Interviewer: A phenylalanine sits at the end of a helix in BolA, a DNA-binding transcriptional regulator from Escherichia coli. The surface around it is our target site, and the binder is a nanobody.

The target sequence is: MMIRERIEEKLRAAFQPVFLEVVDESYRHNVPAGSESHFKVVLVSDRFTGERFLNRHRMIYSTLAEELSTTVHALALHTYTIKEWEGLQDTVFASPPCRGAGSIA

The starting nanobody is: EVQLLESGGGEVQPGGSLRLSCAASGFSFSYSIMSWYRQAPGKQREWVSTISSRGNTLYAESVKGRFTISRDNAKNTLYLQMSSLRAEDTAVYYCAKVDLPAPANDIPNANYWGQGTLVTVKP

Backbone model:
């Protein structure tokens, strides 16, 4: 089982998210191909209601303690309640895409 | 993982209408922002329209009033209803998943695009 898939399974079980992305970003770092050491996590769950960001990260680090002690060097964590997720989407609609080299629209 | 498959393109006379569909899988469609883009031969891909998970919409000025974006979250499907079509609307149309969190003006990752469906508006 790939490390990414193991992270996904553990986070789904712990947080019952409505949205979860786990992206292996190791290629952005100076590491061997296939290292599975750097991950971006986007996790939307109402299990974070009333929790400050530091505690949300602590909950995730606790859930992934084994992976963090062995293979995973870094997690870029983006945590949201459903309401916060909807608010983030609203900010996208307040600033329409701009046009330019390499940009959309 | 993310899979997007556009359909509904074809040939149409000026002033005509087409409805594009995009079947989505491999991600939480209902909680994602979705967009349509298009690319005419020899030109850069351009943004057409965006729809939020709750149904809020934005349109490029060039299509406003003629195109309507919509979604069916139960079917994991994105739509683009095109009317009053003009020759300059001829392009390959792409369905795209918008990355969040990301800077608002970033191009989506290539894995977040479909293969496109061709719309040809006859001269």

How do the two meet?

Designer: Every structure and outcome here is a model's prediction, with nothing measured in an assay. Residues are numbered sequentially along each chain, without an antibody scheme. The phenylalanine, target F93, touches binder I33, T50, S52, N56 and L58. The binder's CDR1 loop also reaches target V18 and F19, while CDR3 covers target V42, H78, W85 and L88.

Interviewer: The first round pairs I33L in CDR1 with N105D in CDR3. What happens?

Designer: Predicted affinity is lower, so the starting design remains the current lead. Leucine keeps target V92 and F93 but loses isoleucine's contact with target Q89. Binder position 105 has no stable partner before or after. The nanobody also shifts, and its P101 leaves target H78. The lost packing may matter, but neither mutation can be blamed alone.

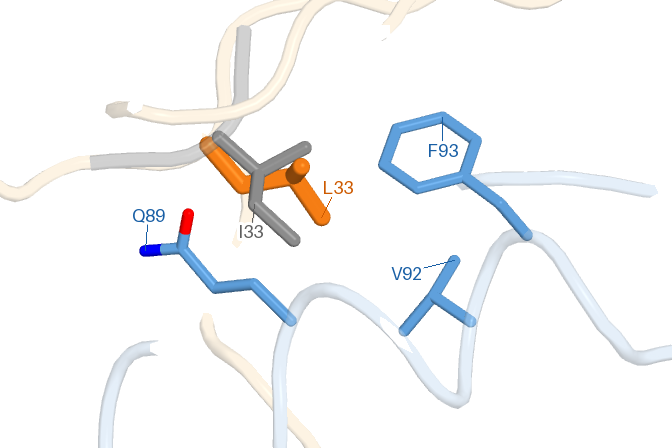
Binder I33L beside target Q89, V92 and F93, with the old side chain gray, the new one orange and target residues blue. Dashes in these pictures mark polar contacts in a single prediction; the discussion ignores those that don't recur across predictions.

Interviewer: What about A104K with I107A, both in CDR3?

Designer: Predicted affinity is about the same, and the pair is dropped. Binder position 104 finds no lasting contact either way, and shortening I107 removes only a glancing touch on target I104. The binder moves so that its V98 and A102 meet that residue, perhaps compensating.

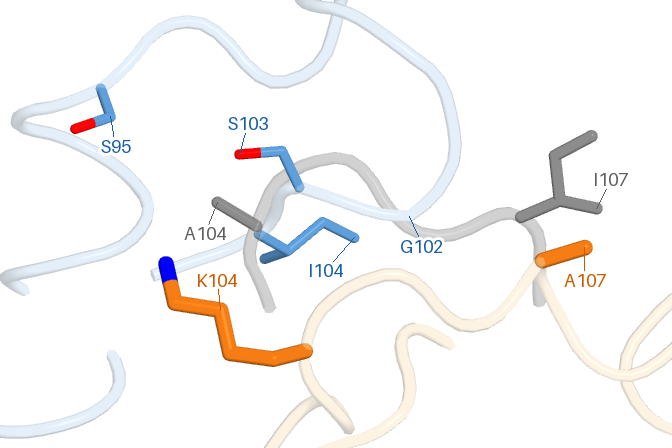
Binder I107A and A104K with target S95, G102, S103 and I104.

Interviewer: And I33L together with P101I in CDR3?

Designer: This pair has higher predicted affinity and becomes the current lead. Proline touches target V42 and H78. Isoleucine keeps both, adds target Y80 and W85, and makes a backbone hydrogen bond to target K40. A branched hydrocarbon suits that largely aromatic patch, and replacing proline frees a backbone NH. In the shifted complex, binder L33 retains target Q89, V92 and F93. The new contacts point toward P101I, though it is not tested alone.

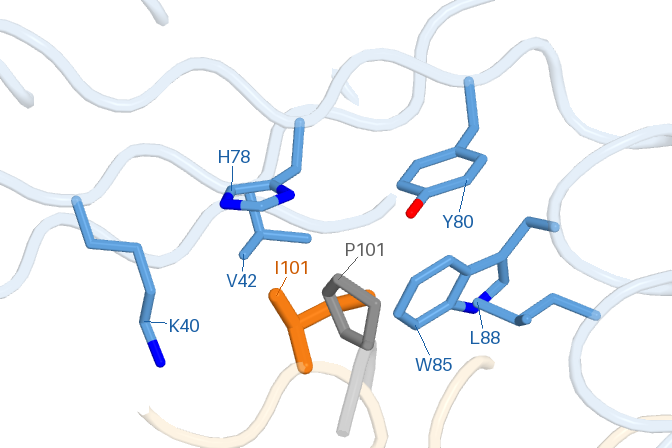
Binder P101I among target K40, V42, H78, Y80, W85 and L88.

Interviewer: How does L100P, next door in CDR3, compare?

Designer: It leaves predicted affinity essentially level, so leucine stays. Leucine lies against target W85 and Q89. Proline touches both and target L88 too, while the binder moves and its Y31 loses its packing against target W85. Either nonpolar side chain seems able to cover this stretch of helix.

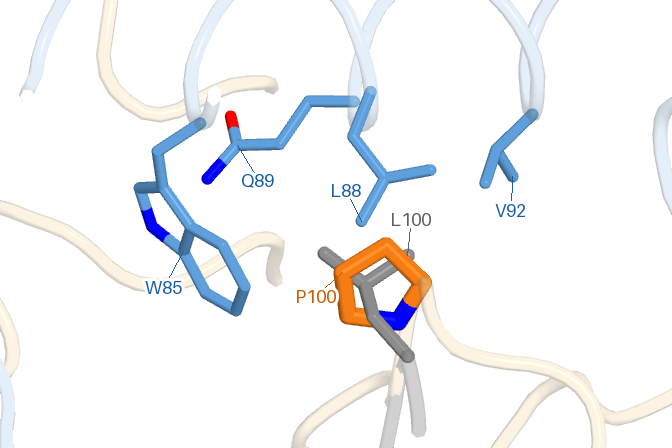
Binder L100P with target W85, L88, Q89 and V92.

Interviewer: What comes of T50N in CDR2 with V98G in CDR3?

Designer: There is little change in predicted affinity, and neither is kept. Asparagine rests on target F93, which threonine only grazes, but binder L33 loses that ring as the nanobody repositions. Glycine gives up valine's contact with target I104, while binder Y37 gains hydrogen bonds to the backbone of the target's tail. The gains and losses may cancel.

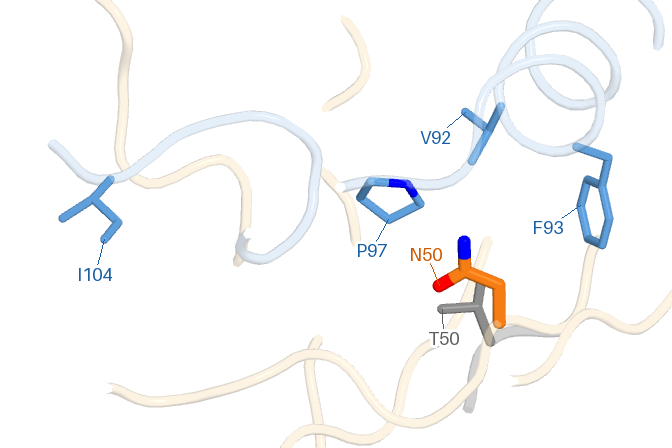
Binder T50N near target V92, F93, P97 and I104.

Interviewer: Suppose L58G in CDR2 comes with I101Y in CDR3?

Designer: Predicted affinity holds roughly steady, so the current lead stands. Without leucine's side chain, binder position 58 hardly reaches target F93. Tyrosine covers the same patch as isoleucine, exchanging the backbone hydrogen bond to target K40 for a hydrogen bond to target Y80. The patch appears to accommodate a ring, though one mutation could mask the other.

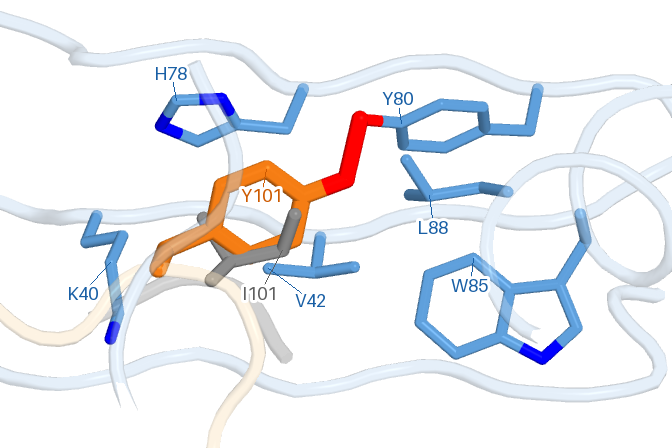
Binder I101Y among target K40, V42, H78, Y80, W85 and L88.

Interviewer: What does N56R in CDR2 do alongside A104K in CDR3?

Designer: Predicted affinity is higher, and both join the current lead. Asparagine's hydrogen bond to target D90 becomes a salt bridge with arginine, whose long side chain still lies on target F93. That suits an acid beside an aromatic ring, although binder R54 loses its own bridge to that acid. Lysine, where alanine has no steady partner, makes a backbone hydrogen bond to target S103 and touches target A105. A104K brings no evident gain in its earlier pairing, but here either mutation could contribute.

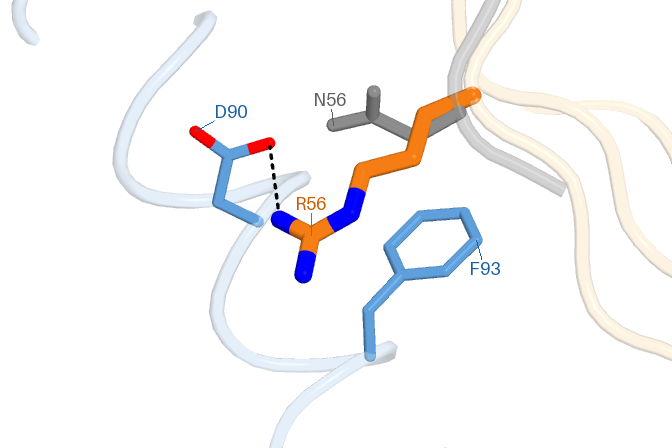
Binder N56R beside target D90 and F93.

Interviewer: How about S52I and L58Y, both in CDR2?

Designer: Predicted affinity is far lower, and both are discarded. Serine sits against target F93, whereas isoleucine meets target Q89 instead. Tyrosine keeps target F93 but trades leucine's contacts with target P96 and P97 for target I104. As the binder shifts, its Y31 loses a backbone hydrogen bond to target Q89, and its L33 leaves target V92. I infer that the combined bulk fits poorly around the phenylalanine.

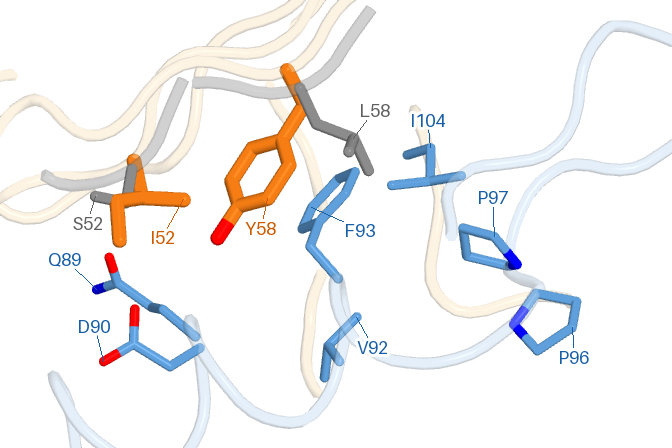
Binder L58Y and S52I with target Q89, F93, P96, P97 and I104.

Interviewer: And T57W with L58W in the same loop?

Designer: The two tryptophans give lower predicted affinity and are not kept. Binder position 57 loses its faint touch on target F93, while position 58 holds that ring but loses target P96 and P97. The binder shifts, separating its S52 from target F93 and its L33 from target V92. Despite some new contacts elsewhere, crowding is again plausible.

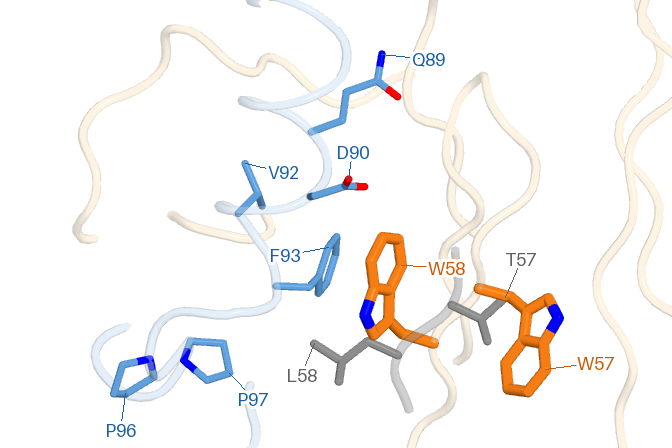
Binder L58W and T57W with target V92, F93, P96 and P97.

Interviewer: Over in CDR1, what is the effect of S28M?

Designer: Predicted affinity comes out lower, so serine stays. Serine hydrogen-bonds to the backbone of target V18 and touches target F19. Methionine reaches target F19 and L20 but lacks that bond, and a salt bridge between binder D99 and target K40 also disappears. Extra nonpolar contact apparently fails to repay the polar losses.

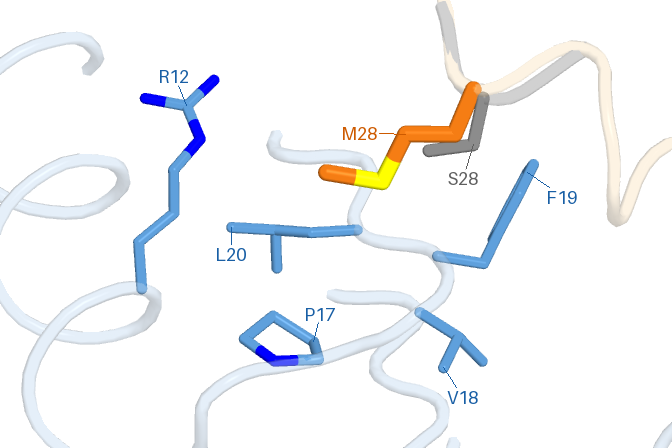
Binder S28M near target R12, P17, V18, F19 and L20.

Interviewer: How does L100P in CDR3 fare on the current lead?

Designer: Predicted affinity hardly moves, and leucine is retained. Both side chains contact target W85, L88 and Q89. Binder R54 and R56 lose salt bridges while the framework gains contacts with the target's tail, which may offset them.

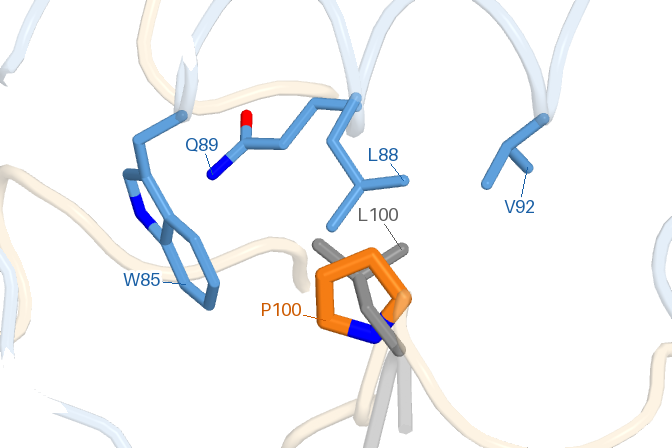
Binder L100P beside target W85, L88, Q89 and V92.

Interviewer: What about S28Y in CDR1?

Designer: Predicted affinity is slightly higher, making this the current lead. Tyrosine gives up serine's hydrogen bond to the backbone of target V18 but forms one with target R12, and its packing extends across target V18, F19 and L20. Unlike methionine, it supplies a replacement polar contact along with more surface, which may explain the small gain.

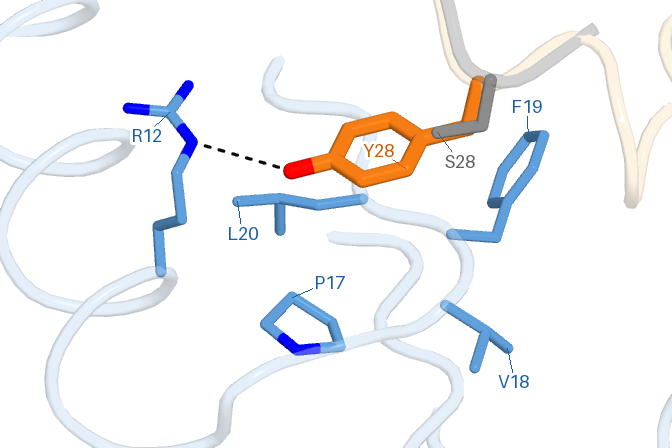
Binder S28Y near target R12, P17, V18, F19 and L20.

Interviewer: And Y59N in CDR2?

Designer: Predicted affinity is much the same, so tyrosine remains. Neither side chain engages the target consistently. Binder Q44 picks up contacts with target A101 and G102, to no evident benefit.

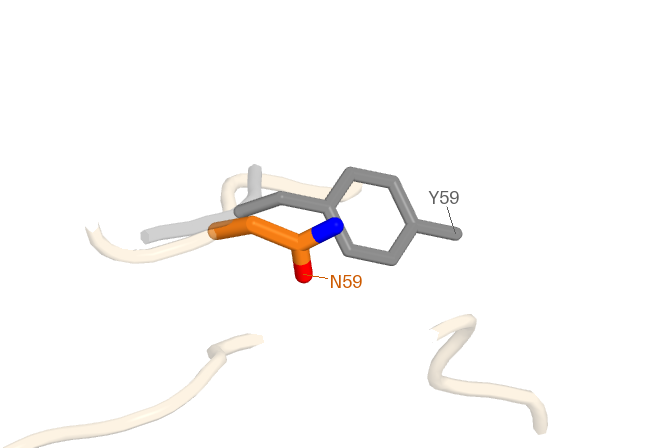
Binder Y59N, with no target residue close enough to be drawn.

Interviewer: What happens with Y28V in CDR1 and R56Y in CDR2?

Designer: Much lower predicted affinity results, and the current lead is unchanged. Valine keeps only target F19, losing the hydrogen bond to target R12 and the packing on target V18 and L20. Tyrosine at binder position 56 still covers target F93 but has no charge to pair with target D90. Binder Y31 and L100 also lose their packing against target W85. Each mutation removes a polar link, and their costs cannot be separated.

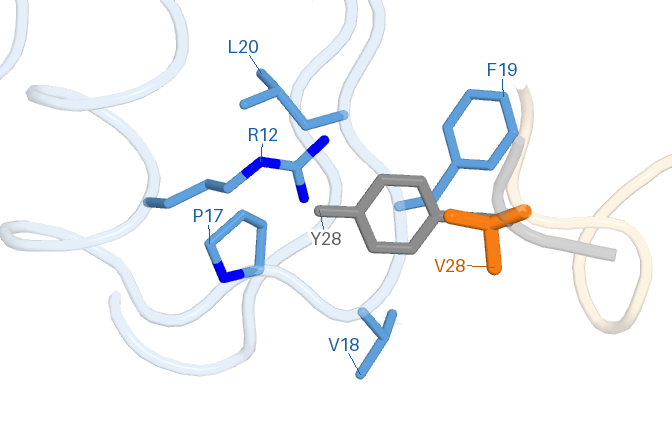
Binder Y28V near target R12, P17, V18, F19 and L20.

Interviewer: Which design is best overall?

Designer: The one carrying S28Y, I33L, N56R, P101I and A104K, whose predicted affinity is far higher than at the start. Its interface is modelled with confidence, although binder K104 shows no steady contact there.

Its sequence is: EVQLLESGGGEVQPGGSLRLSCAASGFYFSYSLMSWYRQAPGKQREWVSTISSRGRTLYAESVKGRFTISRDNAKNTLYLQMSSLRAEDTAVYYCAKVDLIAPKNDIPNANYWGQGTLVTVKP

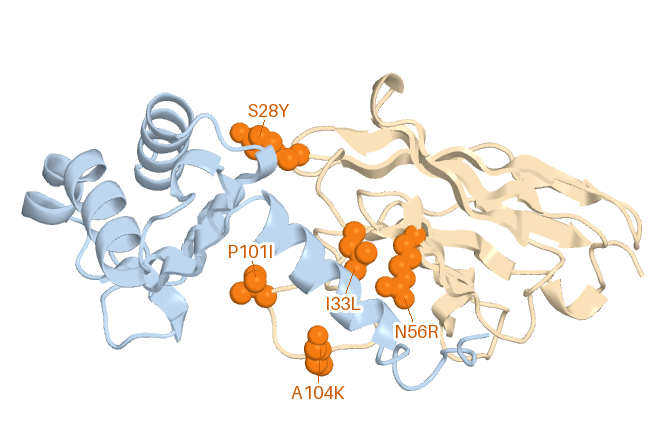
The whole final complex, with the target pale blue, the binder pale orange and side chains that differ from the start as orange spheres.

Interviewer: So what does this target want from a binder?

Designer: The predictions favor nonpolar coverage with polar partners at its edges. Around target F93, that means modest side chains such as binder L33, S52 and L58, plus an arginine at 56 that also pairs with target D90. Along the helix, binder Y31 and S53 hydrogen-bond to target Q89, and leucine or proline at binder position 100 covers target W85 and L88.

On the strands, they favor a sizeable hydrophobic residue such as isoleucine at binder position 101, against target V42, H78 and Y80. They mildly prefer tyrosine at binder position 28, spanning target V18 to L20 and bonding to target R12.

They disfavor enlarging binder position 58 together with 52 or 57, methionine at 28, and giving up the polar contacts at 28 and 56 together. Extra contacts with the target's tail come and go without reliably raising predicted affinity.